Reshaping a nanobody against a DUF3775 protein

The target is a DUF3775 domain-containing protein from Hyphomicrobiales.

Target sequence: MAVLPIDSEELSAILLRLRAIMAREENDVPDPGGNPGDDEVSAALQDLPDDLSREEVVEEIEALNDDQQDALVALCWLGRGDYEAQEWESALAMANERHEGSTAEYLLSHPLVPEQIEEGWEMLRESGELE

Starting nanobody, numbered sequentially along the chain: QVQLQESGGGLVQPGGSLRLSCAASGSTSLIKVMGWYRQDPGKGRELVALIMSNGNIKYAGSVKGRFTISRDNAKNTVYLEMSSLKPEDTAVYYCNAPTLRGDFTPRAFWGQGTQVTVSS

Every structure here is modeled, and every binding outcome is a prediction rather than a measurement.

The first candidate, V33Y/R107K/A108P, appears to impair predicted binding severely. In the starting binder, Val33 of CDR1 rests against target Ala93, Met94 and Glu97. In CDR3, Arg107 lies along target Gly81 to Tyr83 and forms a salt bridge with Glu84, while Ala108 grazes target Asp82. The variant cannot be placed reliably, so no single swap takes the blame. The starting design remains the incumbent, the best so far.

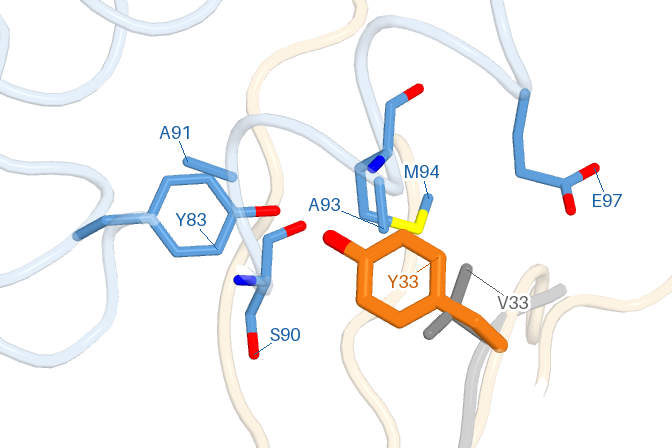
V33Y laid onto the earlier design's pose near target Ala93, Met94 and Glu97, with the old side chain gray, the new one orange and target residues blue. These views use one predicted model apiece and draw its polar contacts as dashes; the description keeps to bonds found in a majority of the models.

K32R/V33I/S53L yields a binder expected to grip less firmly than the incumbent. Binder Lys32 and Val33 both lean on target Met94 and Glu97, and Ser53 of CDR2 hydrogen-bonds to that glutamate. All three replacements are larger, so crowding is plausible, but there is no dependable pose to confirm it. The swaps are dropped.

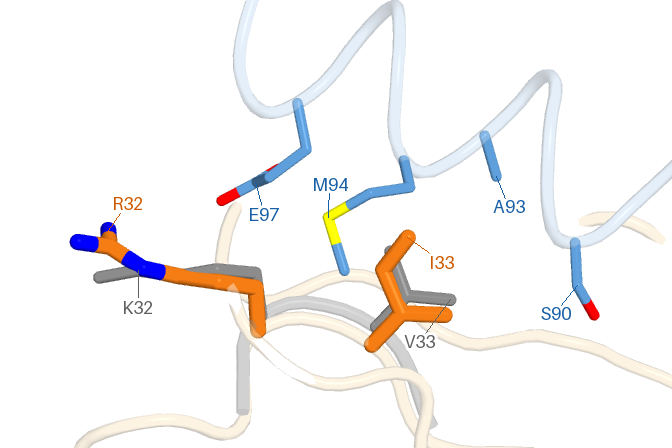
V33I and K32R beside target Ala93, Met94 and Glu97.

With L100M, predicted binding stays put. Leucine and methionine at this CDR3 position both sit against target Met94 and Arg98, suggesting that either medium-sized nonpolar side chain can cover the patch. The incumbent keeps Leu100.

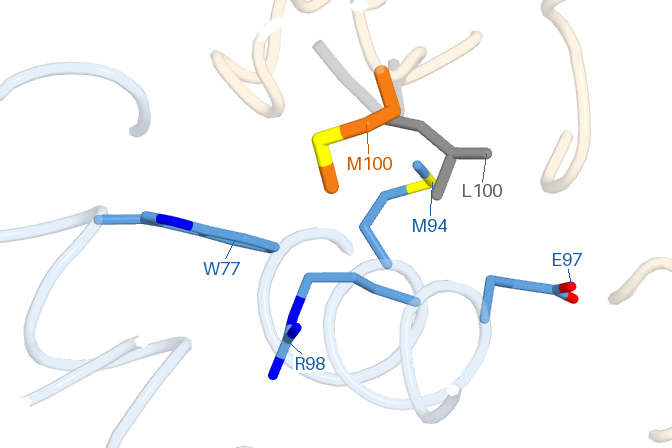
L100M with target Trp77, Met94, Glu97 and Arg98.

Modeled binding, given M52Q, rises sharply. Methionine at this CDR2 position simply rests on target Ala93. Glutamine keeps that contact, reaches target Glu97, and hydrogen-bonds to both Glu97 and its neighbor Asn96. The gain probably comes from an amide tip that can pair with these polar helix residues as methionine cannot. This candidate becomes the incumbent.

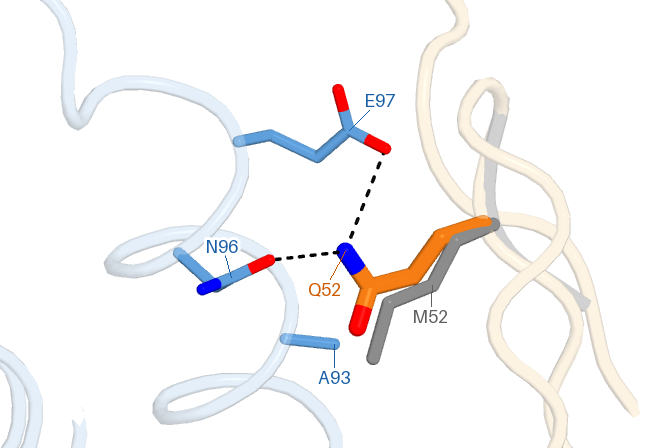
M52Q beside target Ala93, Asn96 and Glu97.

In silico, K58Y should lower affinity a great deal. Lys58 in the binder's CDR2 forms a salt bridge with target Glu89, which neutral tyrosine cannot replace. The variant's placement is uncertain, but the charge pair may matter in this version of the binder. The incumbent stands.

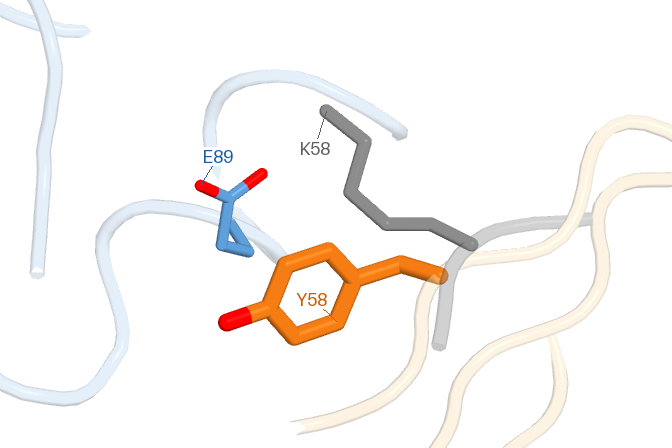
K58Y next to target Glu89.

K58Y/P98N/A108P appears to improve predicted binding. Binder Tyr58 lies against target Glu89 without the salt bridge. In CDR3, Pro98 contacts target Tyr83, Ser90 and Met94; its replacement, Asn98, stays against Met94 and hydrogen-bonds to Tyr83. Binder Pro108 also settles on that tyrosine, where alanine has no steady contact, and binder Asn54 gains a backbone hydrogen bond to target Glu97.

Since K58Y alone fares badly, the CDR3 pair seems to more than compensate, perhaps by securing target Tyr83, though their shares cannot be separated. All three swaps join the incumbent.

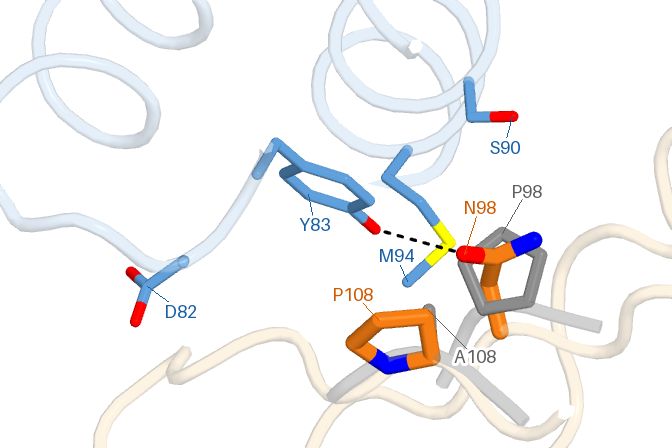
P98N and A108P with target Asp82, Tyr83, Ser90 and Met94.

T105S gives a binder predicted to hold on about as firmly as the incumbent. This CDR3 threonine only brushes target Arg80 and Asp82, and serine brushes Arg80 alone. The missing methyl group seems to matter little, and the swap is not kept.

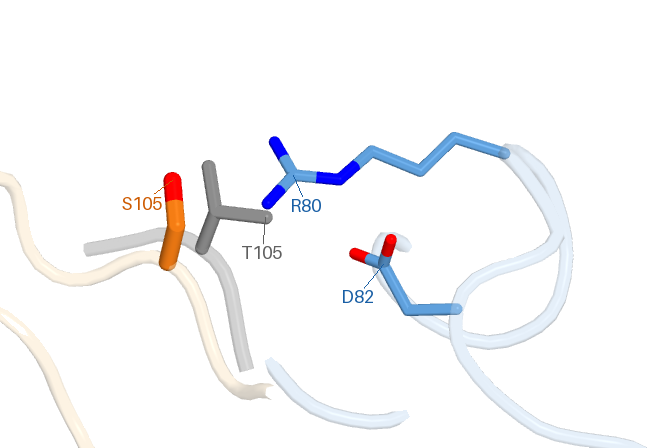
T105S near target Arg80 and Asp82.

For S53V, computed binding is essentially unchanged. Valine loses the serine hydroxyl's hydrogen bond to target Glu97, but the backbone bond survives. Next door, binder Asn54 moves against Glu97 and gains a hydrogen bond to it, which may offset the loss. The incumbent retains Ser53.

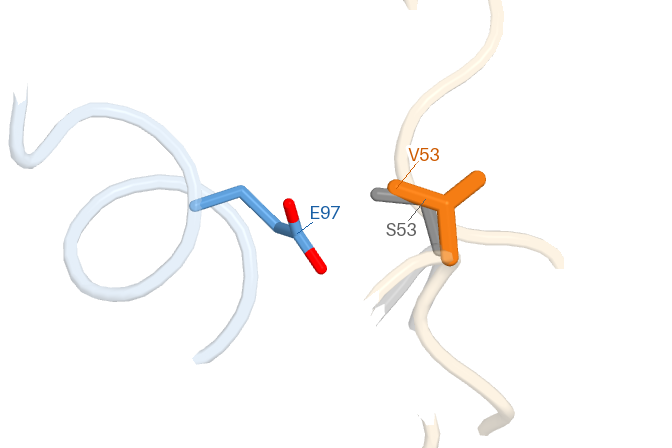
S53V beside target Glu97.

Predicted binding, given N98D, drops steeply. Binder Asn98 hydrogen-bonds to target Tyr83 and touches Met94, whereas the aspartate variant finds no trustworthy pose. The two side chains are nearly the same shape, so charge is the likely problem: a carboxylate would sit beside a nonpolar methionine on an already acidic surface. Asparagine stays.

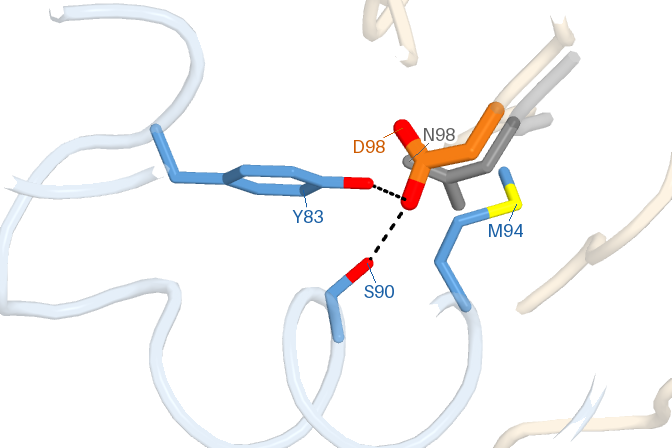
N98D among target Tyr83, Ser90 and Met94.

By computation, L50Y should weaken affinity greatly. Leu50 in the binder's CDR2 rests on target Glu89, and tyrosine reaches Ala93 as well. Binder Phe104 gains a backbone hydrogen bond to target Tyr106, but binder Tyr58 leaves Glu89 and binder Asn54 loses its bond to target Asn96. The larger ring may be pushing its neighbors out of place, and it is not adopted.

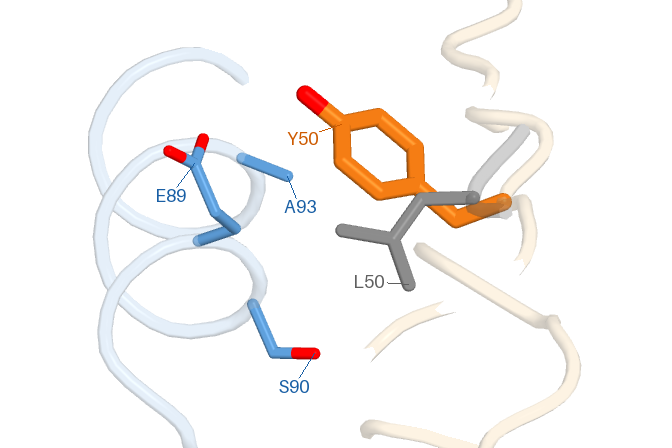
L50Y with target Glu89, Ser90 and Ala93.

N56S appears to have no real effect on predicted binding. Asn56 of CDR2 only skims target Asn96, and serine makes no lasting contact. The hydrogen bond from binder Asn54 to target Asn96 also disappears, hinting that it is dispensable. The incumbent is unchanged.

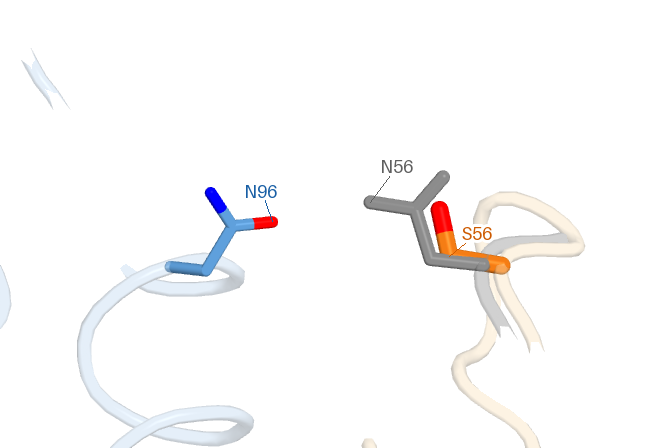
N56S near target Asn96.

L50S yields a binder expected to grip far less firmly than the incumbent. The modeled complex is unreliable, but small, polar serine probably cannot fill the space that leucine occupies against target Glu89. Taken with the tyrosine result, this suggests a position sensitive to fit in both directions. Leucine remains.

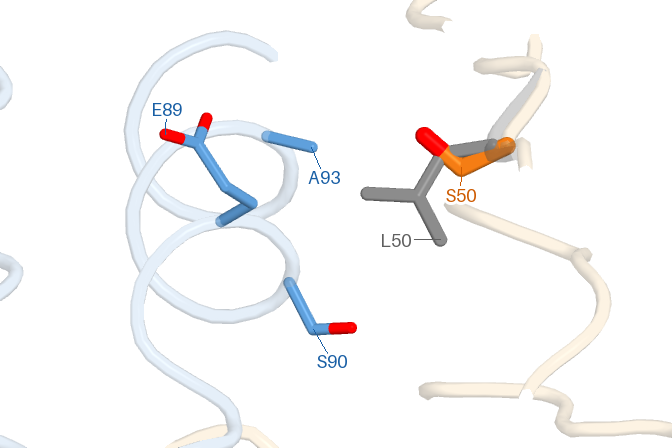
L50S laid onto the earlier design's pose, with target Glu89, Ser90 and Ala93.

With Q52R, predicted binding goes far down. Arginine still touches target Ala93 and hydrogen-bonds to target Asn96, but it gives up glutamine's hold on Glu97, and binder Asn54 loses its bonds to the target too. A positive charge might look attractive near a glutamate, yet arginine is perhaps too long to engage it from here. The incumbent keeps Gln52.

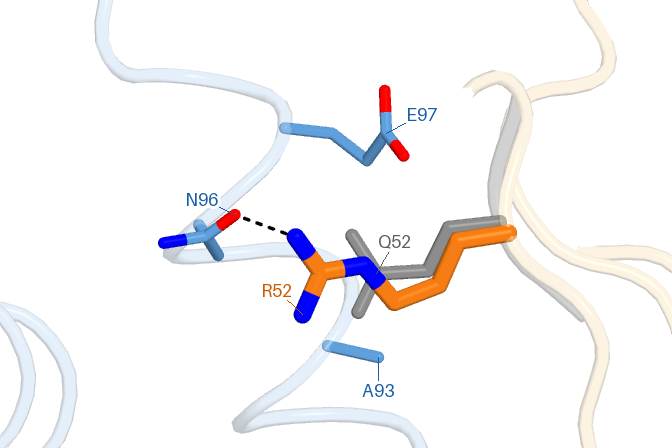
Q52R beside target Ala93, Asn96 and Glu97.

Computed binding, given N54P/N96Q/D103R, falls heavily. In the incumbent, Asn54 hydrogen-bonds to target Asn96 and Glu97. In CDR3, the binder's own Asn96 lightly meets target Ser90, and its Asp103 has no regular partner. Proline removes a backbone hydrogen-bond donor and may distort CDR2, but with three swaps and no reliable placement, the cause stays open. None is carried forward.

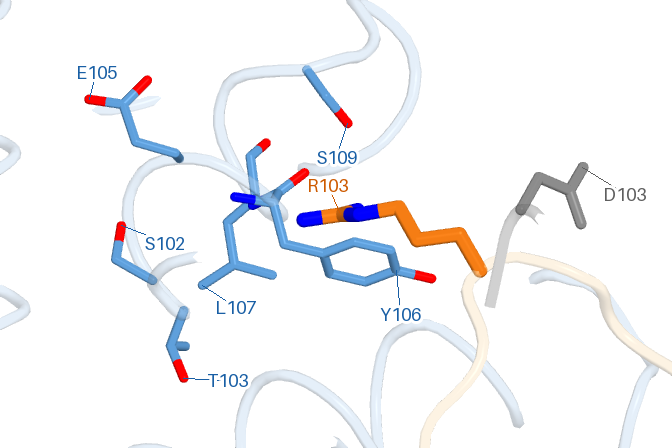
D103R laid onto the earlier design's pose, near target Ser102, Glu105 and Tyr106.

In silico, T99S should not appreciably alter affinity. Either side chain at this CDR3 position makes only glancing contact with target Met94. Binder Phe104 picks up a backbone hydrogen bond to target Tyr106 without evident benefit, and threonine stays.

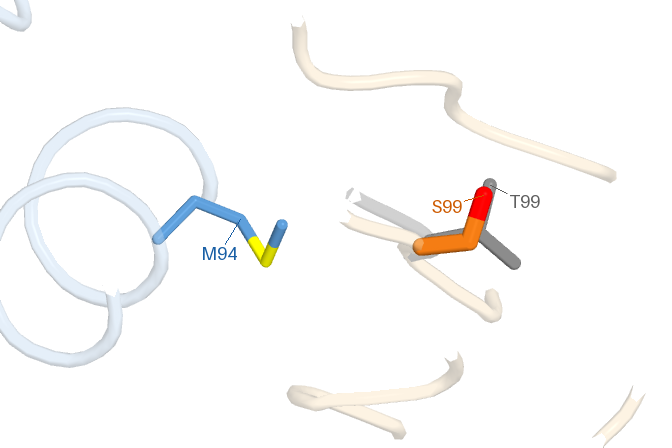
T99S next to target Met94.

L50F appears to damage predicted binding badly. Phenylalanine is nonpolar like the leucine that meets target Glu89, yet the variant has no convincing pose. Hydrophobicity alone therefore seems insufficient: two rings and a small polar residue all fare poorly, pointing to leucine's size and branched shape. The incumbent holds.

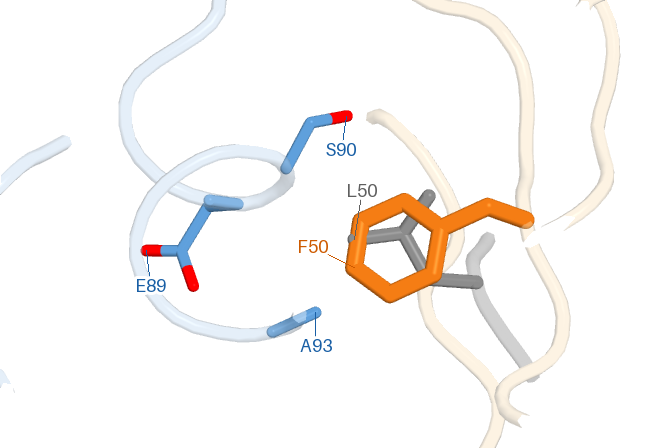
L50F with target Glu89, Ser90 and Ala93.

N54R produces a binder modeled to grip about as firmly as the incumbent. Asparagine at this CDR2 position bonds to target Asn96 and Glu97, while arginine bonds to both the side chain and backbone of target Asn96. The trade looks even, and the swap is set aside.

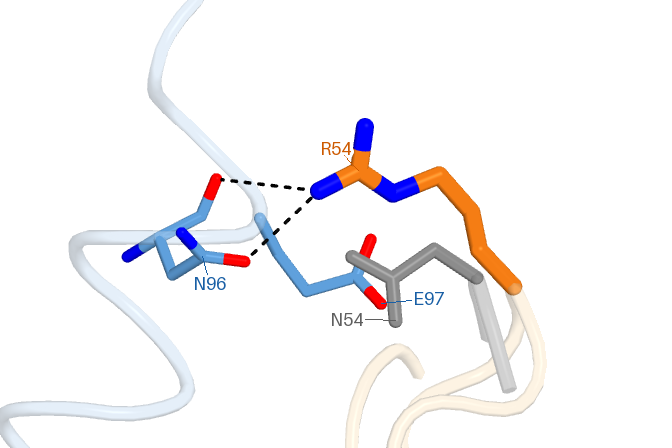
N54R beside target Asn96 and Glu97.

With F104G, predicted binding goes up. Phe104 of CDR3 only grazes target Trp77, Arg80 and Tyr106, and glycine stays in faint contact with Trp77 and Tyr106. Binder Asn54 actually loses its hydrogen bonds to target Asn96 and Glu97. These contacts do not explain the gain, although glycine may let the loop settle more comfortably. This candidate becomes the incumbent.

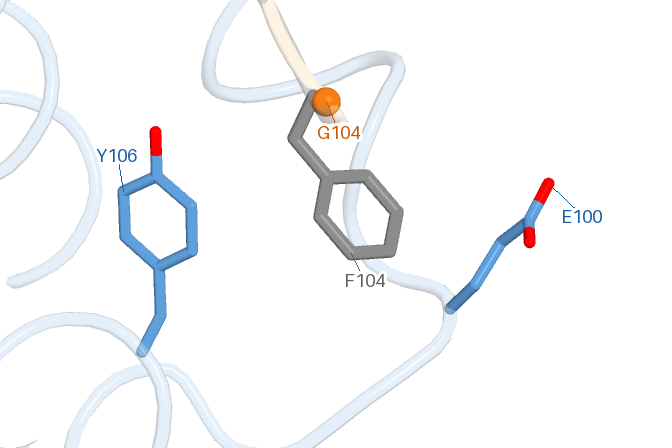
F104G near target Glu100 and Tyr106.

The best design overall carries M52Q/K58Y/P98N/F104G/A108P. It is predicted to bind far better than the starting nanobody, and its interface is modeled with confidence.

Final sequence: QVQLQESGGGLVQPGGSLRLSCAASGSTSLIKVMGWYRQDPGKGRELVALIQSNGNIYYAGSVKGRFTISRDNAKNTVYLEMSSLKPEDTAVYYCNANTLRGDGTPRPFWGQGTQVTVSS

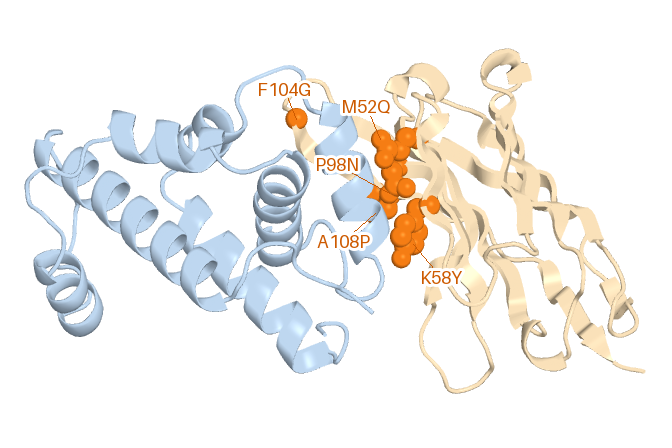
The whole final complex, with the target pale blue, the binder pale orange and the side chains that differ from the start as orange spheres.

The predictions favor a binder that covers the target helix from Glu89 to Arg98 and also holds the loop around Tyr83. The clearest preference is glutamine at binder position 52, bonding to target Asn96 and Glu97. Leucine is favored at binder position 50, against target Glu89. A neutral asparagine at binder position 98 and proline at 108 engage target Tyr83, and are supported as a set with tyrosine at 58. Glycine is preferred to phenylalanine at binder position 104.

Around these, binder Lys32, Val33 and Leu100 cover target Met94 and its neighbors, and binder Pro106 meets target Trp77, Asp82 and Tyr83. Framework residues Tyr37, Leu47 and Trp110, never varied here, contact target Glu87, Glu89 and Ser90 between them. Binder positions 53, 54, 56, 99, 100 and 105 each tolerate the single swap tried.

The predictions argue against an aromatic ring or serine at binder position 50, arginine at 52, aspartate at 98, and tyrosine at 58 without its CDR3 companions. Acidic as this surface is, they favor well-fitted, neutral side chains, with amides placed where they can make hydrogen bonds, over simply adding positive charge.